Q: What are the target and the starting antibody?

A: The target is a cupin type-2 domain-containing protein, with this sequence: MPLSSTEDRLGRPSRSRVEKKQRRKSANFNFSLVNFYAGAKNKFHSHTSDQILFVTKGEGIVASEAEEVGISTGDTAFIPAGEKHWHGAADGQDFTHISLTGADSETTQYDD

The starting binder is an antibody Fv, numbered sequentially along each chain: VH: EVQLVQSGAEVKKPGESLKISCKGSGYIFTDHYMHWVRQAPGQRLEWMGSIFAGSGTPAYNQKFKDRFVFSLDTSVSTAYLQISSLKAEDTAVYYCARQQSLYLEYWGQGTTVTVSS VL: DIQMTQSPSSVSASVGDRVTITCSASQGDGSWLNWYQQKPGKAPKLLIYHASSLQSGVPSRFSGSGSGTDFTLTISSLQPEDFATYYCQYFKTLPPTFGGGTKLEIK

Predicted complex (target, then binder):
């Protein structure tokens, strides 16, 4: 399985962000469902807004420069604006979470 | 091959200080957390704390935050545990262990510390 | 902090026996439990991570199960080299917590 964990996963149309069409989508929030497969993890990044992760399936890991933390179905993780972090599935596991950020949030990627 | 090699056994008197080293090899030292685990004679494993080798940020078990200091020298891929004001109850084997994900995958051979008057 | 209750504290068994060791966490969810084997005078060795994932190089007679707060390590057919003390460790967040250990003695 590719390690892709974002909406732009290779070769597959995303179904995780299907929302009922309204007069408008949220003006204040980016809301999406994100899947990680087979222990996939993203790299260190930060957002200009706060980010909330809510685990809907499986088990994952959220890491800052200070610690790594396991998160299970039903857990919520709060990542402050500007905090350098990565997250993804626990080794060998699948992991699905909701991501909530501010509508104007911008992401900075940090390379190894 | 990932390896953690610790400094040799120490025999000390109460009130002295010591510094245990743990040299990592076979991996990128600064990408990983190093943990310290203590085992007094005949006792269970006891987590002392951890340090992220990439930033030097430590996390201490409350029990050990007074006289125990974690540090690093990344130029030689080495983590250190310093114990000051040694007490007889500090007699134990001290292990370093490298974290993978949320488990301790590789362990040093241990450093035996004996504190006796 | 999470407290781990590991039982039994010791067990005697014969080669070929099936041995079961349990750990219960005072609280927790998911499968954030690891098992280690420690032989006398040696460092602990990881056997199982994330409740049931077998570490590379560990014989398949070792298996783990459980989730939430109750976990089990099973040795399906005990071998002479399995004489050791076994520790569980719950590690979802800091601090990770070790169980009290189970000393396995071969008759």
């Amino acid at each position: 399985m590719p390690l892709s964990s974002t909406e732009d996963r290779l070769g597959r149309p995303s179904r995780s962000r299907v929302e009922k069409k309204q007069r408008r989508k949220s003006a204040n929030f980016n809301f999406s469902l994100v899947n990680f497969y087979a222990g996939a993890k993203n790299k260190f990044h930060s957002h200009t807004s706060d980010q909330i992760l809510f685990v809907t399936k499986g088990e994952g890991i959220v890491a800052s420069e200070a610690e790594e933390v396991g998160i299970s179905t039903g857990d919520t993780a709060f990542i402050p604006a500007g905090e350098k972090h990565w997250h993804g599935a626990a080794d060998g596991q699948d992991f699905t979470h909701i991501s909530l950020t501010g509508a104007d949030s911008e992401t900075t990627q940090y390379d190894d | 091959e990932v390896q953690l090699v610790q400094s040799g056994a120490e025999v000390k008197k109460p009130g002295e200080s010591l510094k245990i080293s743990c040299k990592g090899s076979g991996y990128i030292f600064t990408d990983h957390y190093m943990h310290w685990v203590r085992q007094a004679p005949g006792q269970r494993l006891e987590w002392m704390g951890s340090i992220f080798a990439g930033s030097g940020t430590p996390a201490y078990n409350q029990k050990f935050k007074d006289r125990f200091v974690f540090s690093l020298d990344t130029s030689v891929s080495t983590a250190y545990l310093q114990i000051s004001s040694l007490k007889a109850e500090d007699t134990a084997v001290y292990y370093c262990a490298r974290q993978q994900s949320l488990y301790l995958e590789y362990w040093g051979q241990g450093t035996t510390v004996t504190v006796s008057s | 902090d999470i407290q781990m209750t590991q039982s039994p504290s010791s067990v005697s068994a014969s080669v070929g026996d099936r041995v079961t060791i349990t750990c219960s966490a005072s609280q927790g969810d998911g499968s954030w439990l690891n098992w280690y084997q420690q032989k006398p005078g040696k460092a602990p060795k990881l056997l199982i991570y994330h409740a049931s994932s077998l570490q590379s190089g560990v014989p398949s007679r070792f298996s783990g199960s459980g989730s939430g707060t109750d976990f089990t390590l099973t040795i399906s057919s005990l071998q002479p080299e399995d004489f050791a003390t076994y520790y569980c460790q719950y590690f979802k967040t800091l601090p990770p917590t070790f169980g009290g250990g189970t000393k396995l003695e071969i008759k």

Q: Where does it sit?

A: On an acidic stretch of strands and loops. The heavy chain covers target Glu65 to Glu68 and reaches Ile61 and Asp91, while the light chain meets Glu59, Gly70, Ser72 and Asp75. All structures and binding effects here are computed, not measured. Each design is compared with its parent, the best design up to that point.

Q: What does heavy-chain His32→Tyr do in CDR-H1?

A: Predicted binding stays about the same. Neither ring makes steady contact with the target, so the parent is kept.

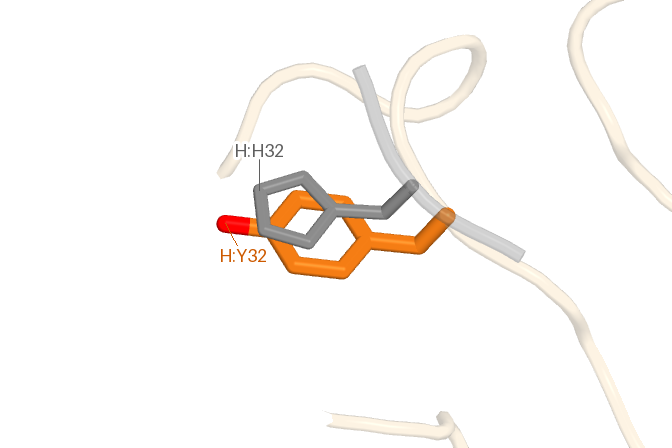
Heavy-chain His32→Tyr, with no target residue close enough to draw; close-ups show the old side chain in gray, the new in orange and target residues in blue. In every panel, a dashed line is a polar contact in that particular model; only those that persist from model to model count as bonds in the text.

Q: What about heavy-chain Ile28→Thr together with Tyr33→Phe, both in CDR-H1?

A: This design outperforms the parent in silico, and both replacements carry forward. Position 28 has no lasting contact either way. Phe33 gives up tyrosine's hydrogen bonding to the backbone of target Ser64 and Glu67 but still lies against Ala66, Glu67 and Glu68, while heavy-chain Leu102 gains contact with target Val69. The hydroxyl appears dispensable, though neither replacement can be credited alone.

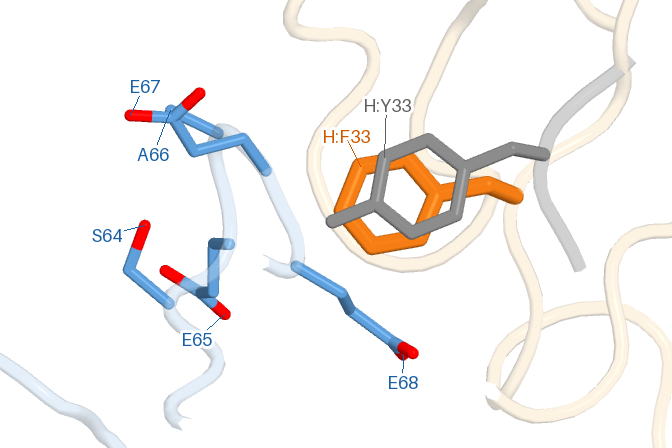
Heavy-chain Tyr33→Phe beside target Ser64 through Glu68.

Q: And heavy-chain His32→Tyr on this parent?

A: It makes no real difference in silico and is not adopted. Both side chains again lack a stable partner on the target.

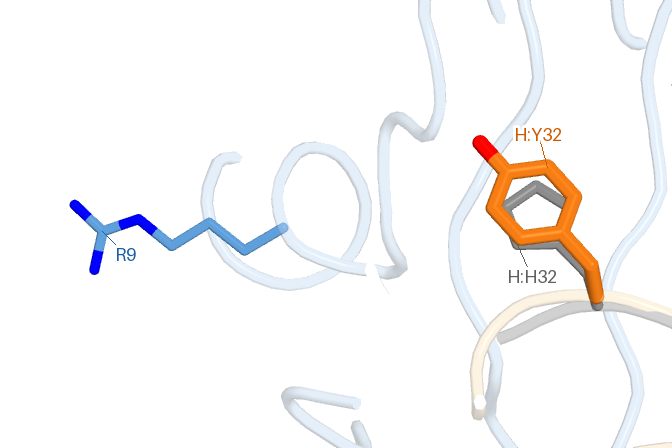
Heavy-chain His32→Tyr with target Arg9.

Q: How does heavy-chain Thr57→Ser fare in CDR-H2?

A: It is level with the parent in silico, so threonine stays. Thr57 rests against target Ala66, whereas serine, a methyl group smaller, only grazes Glu65 and Ala66. Heavy-chain Leu102 also loses target Val69. These contacts seem to count for little here.

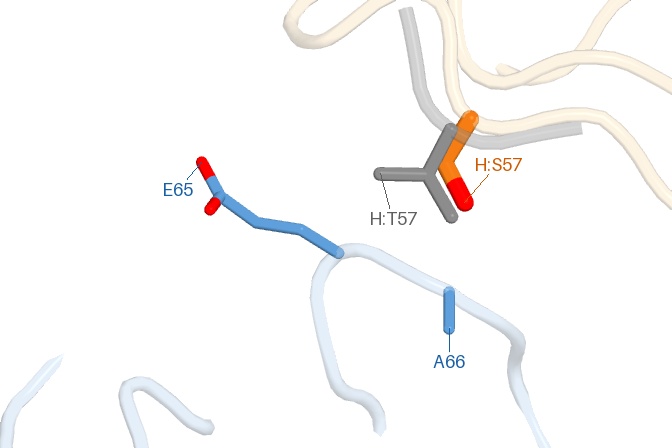
Heavy-chain Thr57→Ser beside target Glu65 and Ala66.

Q: What happens with light-chain Asp29→Ser in CDR-L1?

A: Predicted binding is essentially unchanged, and the parent stands. Asp29 hydrogen-bonds to target Ser72 but puts a negative charge near Asp75. Serine sheds both the charge and the bond, merely brushing target Glu59 and Ser72, so the two effects may cancel.

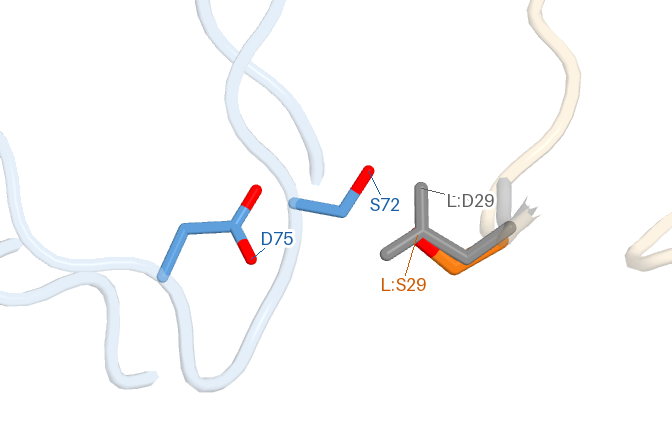
Light-chain Asp29→Ser near target Ser72 and Asp75.

Q: And light-chain Asp29→Asn?

A: The design is predicted to bind better and becomes the parent. Asn29 trades the hydrogen bond to target Ser72 for one to Asp75, although heavy-chain Leu102 loses contact with target Ile61. Asparagine is shaped like aspartate, but its neutral amide can donate a hydrogen bond. Given the serine result, the gain probably comes from turning a repulsive neighbor into a partner, beyond just removing charge.

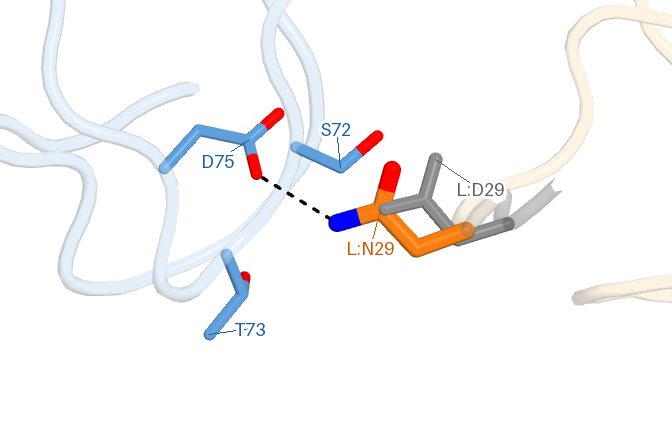
Light-chain Asp29→Asn with target Ser72, Thr73 and Asp75.

Q: With Asn29 in place, what does heavy-chain His32→Tyr do?

A: The design performs much like the parent in silico and is set aside. Tyr32 now hydrogen-bonds to the backbone of target Ser5, where histidine has no steady contact, but this bond outside the main site brings no evident benefit.

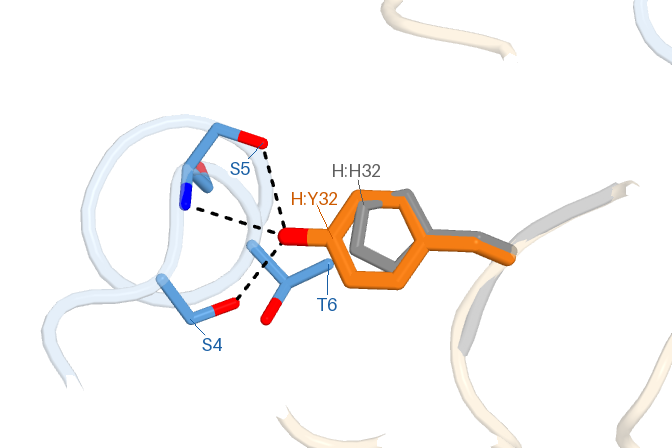
Heavy-chain His32→Tyr near target Ser4, Ser5 and Thr6, with the old binder laid onto the new pose.

Q: What about heavy-chain Gln99→Lys in CDR-H3 with light-chain Trp32→Glu in CDR-L1?

A: The pair is predicted to bind far worse and is dropped. Lys99 forms a salt bridge with target Glu68, which glutamine hardly reaches. However, Trp32 spreads over target Glu59, Gly60, Ile61, Gly70 and Ala90 and hydrogen-bonds to Ser72. Glutamate gives up all of that and puts a like charge beside Glu59, and light-chain His50 loses its hydrogen bond to that same residue. Losing tryptophan is the likelier cause, but the replacements are not tested separately.

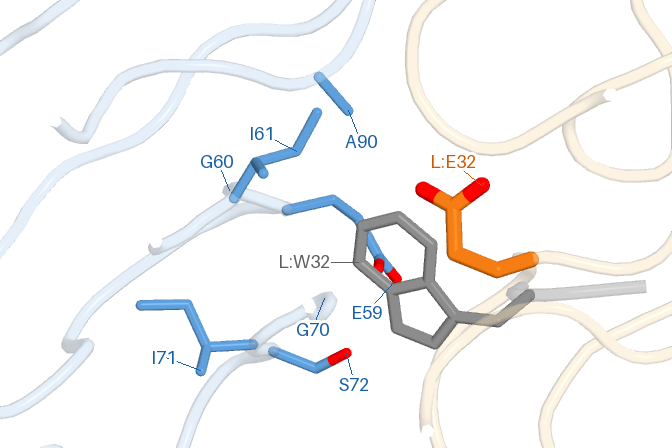
Light-chain Trp32→Glu among target Glu59, Gly60, Ile61, Gly70, Ser72 and Ala90.

Q: What does heavy-chain Phe52→Tyr do in CDR-H2?

A: Predicted binding holds steady, so phenylalanine remains. Either ring leans on target Glu65, and the added hydroxyl finds no hydrogen-bond partner on the target.

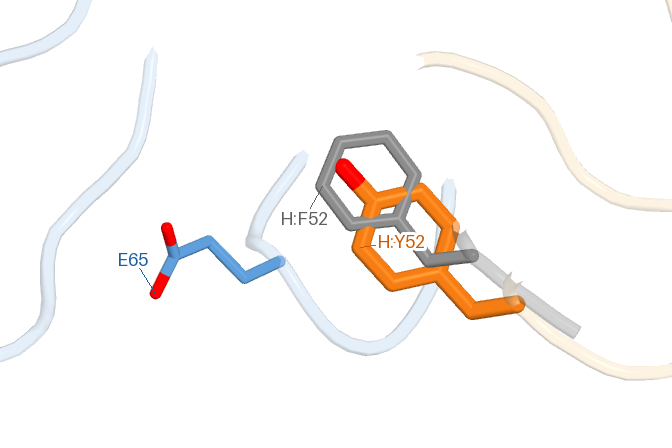
Heavy-chain Phe52→Tyr beside target Glu65.

Q: And heavy-chain Leu102→Glu in CDR-H3?

A: It underperforms in silico and is not kept. Leucine lies against target Glu68, while glutamate contacts Ile61 instead. Some heavy-chain contacts appear elsewhere, but light-chain Asn29 loses its bond to target Asp75. A carboxylate is probably a poor match for a hydrophobic spot with acidic surroundings.

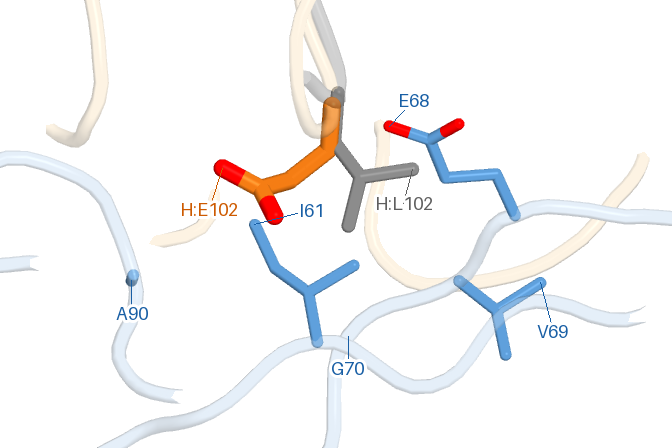
Heavy-chain Leu102→Glu among target Ile61, Glu68, Val69, Gly70 and Ala90.

Q: How about light-chain Gly30→Asp in CDR-L1?

A: Predicted binding is worse, and glycine stays. Gly30 only skims target Glu59 and Ser72. Aspartate brings a negative charge close to Glu59, and neighboring light-chain Asn29 loses its hydrogen bond to target Asp75. Either could contribute.

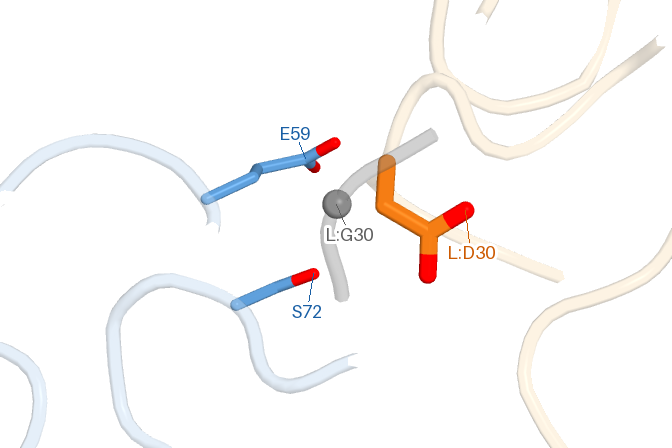
Light-chain Gly30→Asp near target Glu59 and Ser72.

Q: What comes of light-chain Lys92→Phe in CDR-L3?

A: The design underperforms the parent in silico and is discarded. Phenylalanine keeps the packing and backbone-to-backbone hydrogen bond with target Gly70, but cannot reproduce lysine's salt bridge to Asp75. Light-chain Thr93 also loses target Val69. Despite small gains elsewhere, the positive charge appears to matter.

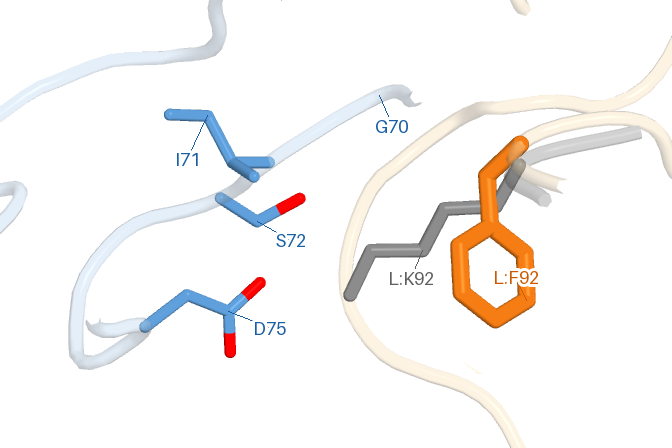
Light-chain Lys92→Phe with target Gly70, Ile71, Ser72 and Asp75.

Q: And light-chain Gly30→Ser?

A: This is predicted to bind worse, so the parent is retained. Like glycine, serine scarcely meets target Glu59 and Ser72, yet the bond from light-chain Asn29 to target Asp75 disappears, as it does with aspartate. Charge therefore cannot explain both results. Glycine may permit a loop shape that positions Asn29.

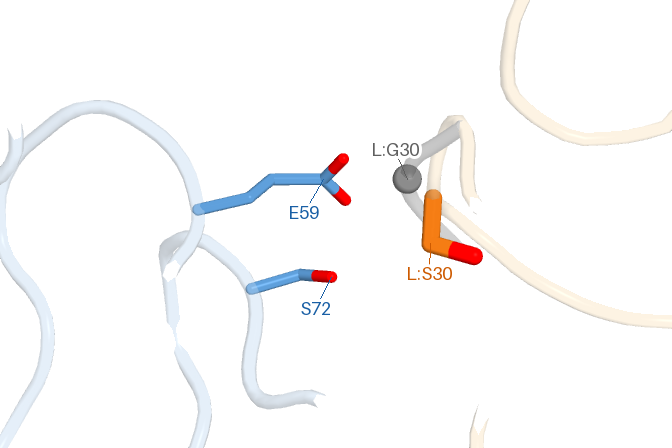
Light-chain Gly30→Ser near target Glu59 and Ser72.

Q: What does heavy-chain Gln99→Leu do?

A: It outperforms the parent in silico and is carried forward. Where glutamine makes only glancing contact, leucine packs against target Glu68, plausibly using the nonpolar stem of that side chain. Heavy-chain Phe33 and Ser55 also gain contact with target Glu65, and heavy-chain Phe52 with target Phe44, suggesting a snugger fit overall.

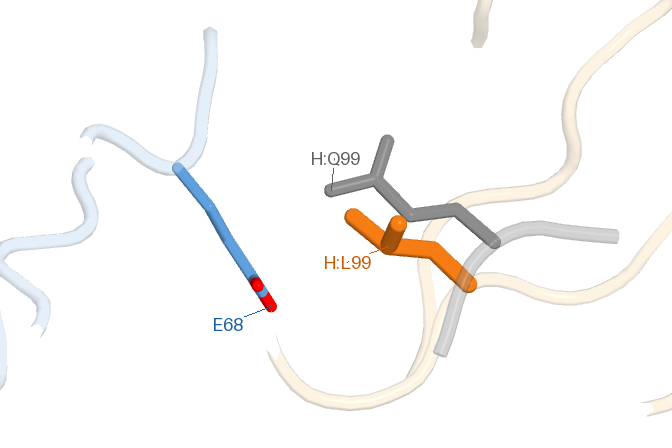
Heavy-chain Gln99→Leu beside target Glu68.

Q: How does heavy-chain Leu102→Glu fare alongside Leu99?

A: It underperforms by a wide margin in silico and is not adopted. In this parent, Leu102 nestles against target Ile61, Glu68 and Val69, with a backbone hydrogen bond to Glu68. Glutamate loses this arrangement and just brushes Ile61, Ala90 and Asp91. The larger penalty may reflect how much more leucine now contributes.

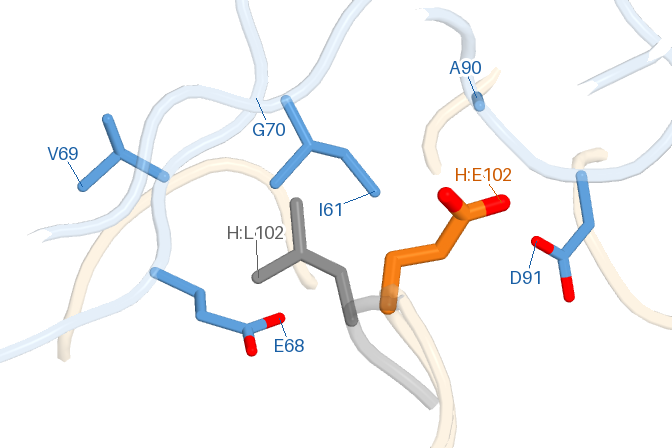
Heavy-chain Leu102→Glu among target Ile61, Glu68, Val69, Ala90 and Asp91.

Q: What about heavy-chain Leu102→Tyr?

A: Predicted binding is far worse, so leucine stays. Tyrosine contacts target Ile61 and Ala90 but loses Glu68 and Val69, including the backbone bond. Heavy-chain Gln100 also loses its hydrogen bond to target Asp91. The larger ring seems unable to sit where leucine does.

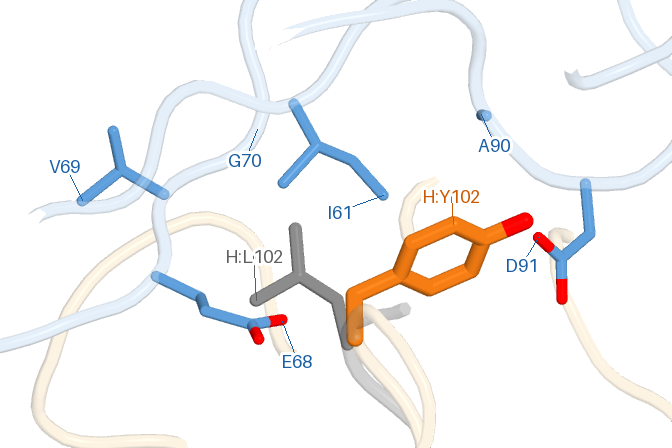
Heavy-chain Leu102→Tyr among target Ile61, Glu68, Val69, Ala90 and Asp91.

Q: And heavy-chain Phe52→Trp with heavy-chain Ser101→Arg in CDR-H3?

A: Together they roughly match the parent in silico, and neither is kept. Trp52 contacts target Phe44 and Glu65, just as phenylalanine does. Arg101 exchanges serine's hydrogen bond to target Asp91 for a salt bridge, lies against Lys41 and Ile61, and hydrogen-bonds to the backbone of Gly39 and Ala89. Meanwhile, heavy-chain Ser55 loses target Glu65 and heavy-chain Leu102 loses target Val69. Those losses may offset the gains, but the individual effects are unknown.

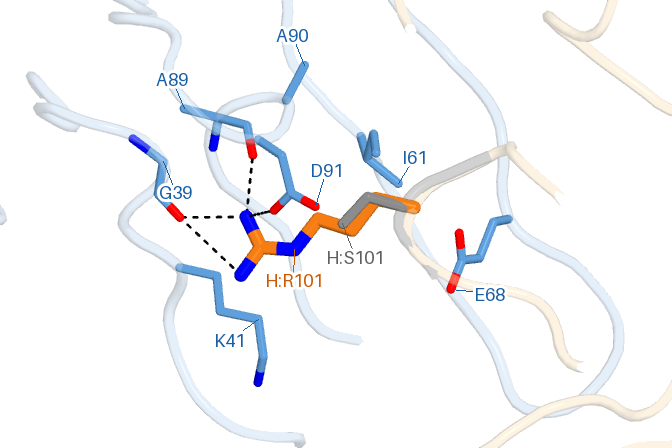
Heavy-chain Ser101→Arg with target Gly39, Lys41, Ile61, Glu68, Ala89 and Asp91.

Q: What does heavy-chain Leu102→Phe do?

A: It is predicted to bind far worse, leaving the parent in place. The ring still contacts target Ile61, Glu68 and Val69 and adds Gly70, but the backbone bond to Glu68 is gone. Heavy-chain Phe52, Ser55 and Gln100 also lose their respective contacts with target Phe44, Glu65 and Asp91. Taken with glutamate and tyrosine, this suggests the position needs leucine's size and shape as well as its hydrophobicity.

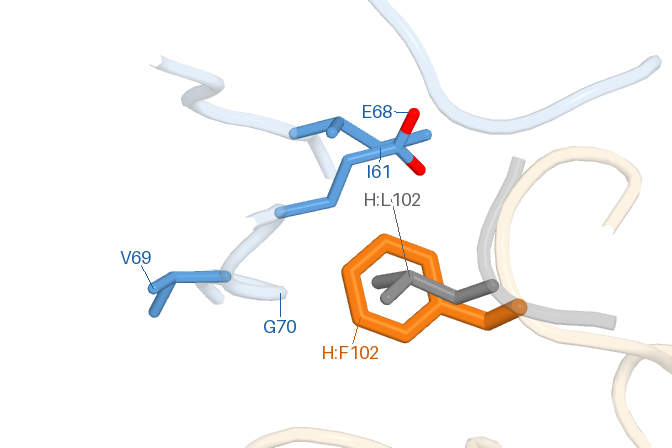
Heavy-chain Leu102→Phe among target Ile61, Glu68, Val69 and Gly70.

Q: Which design is best overall?

A: The one carrying heavy-chain Ile28→Thr, Tyr33→Phe and Gln99→Leu with light-chain Asp29→Asn. It is predicted to bind far better than the start, and its interface is modelled with confidence. Its sequence is: VH: EVQLVQSGAEVKKPGESLKISCKGSGYTFTDHFMHWVRQAPGQRLEWMGSIFAGSGTPAYNQKFKDRFVFSLDTSVSTAYLQISSLKAEDTAVYYCARLQSLYLEYWGQGTTVTVSS VL: DIQMTQSPSSVSASVGDRVTITCSASQGNGSWLNWYQQKPGKAPKLLIYHASSLQSGVPSRFSGSGSGTDFTLTISSLQPEDFATYYCQYFKTLPPTFGGGTKLEIK

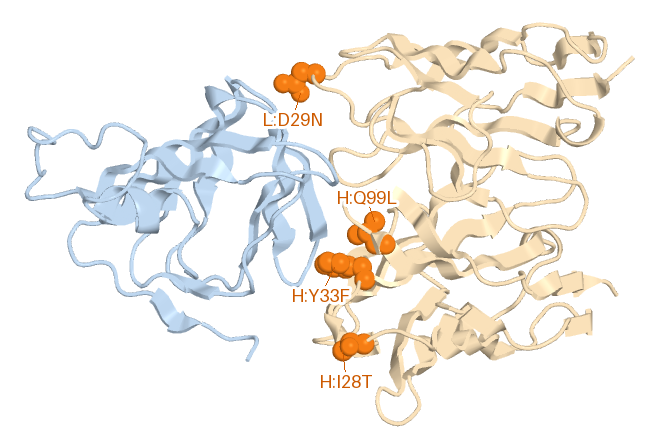
The final complex, with the target in pale blue, the binder in pale orange and side chains that differ from the start as orange spheres.

Q: What does this target want from a binder?

A: On the heavy chain, the predictions favor nonpolar packing, even against acidic residues: Phe33 along target Glu65 to Glu68, Leu99 on Glu68, and Leu102 fitted against Ile61, Glu68 and Val69. Heavy-chain Gln100, Ser101 and Tyr103 supply hydrogen bonds to target Asp91. Heavy-chain positions 32, 52 and 57 tolerate the replacements tried without benefiting.

On the light chain, they favor a neutral hydrogen-bond donor at 29 and a positive charge at 92, both facing target Asp75, with glycine at 30. Light-chain Trp32 is probably worth preserving as a broad aromatic surface, next to the hydrogen bond from light-chain His50 to target Glu59.

The predictions argue against acidic side chains near target Glu59 or Asp75, adding a side chain at light-chain 30, and placing an acid or an aromatic ring at heavy-chain 102.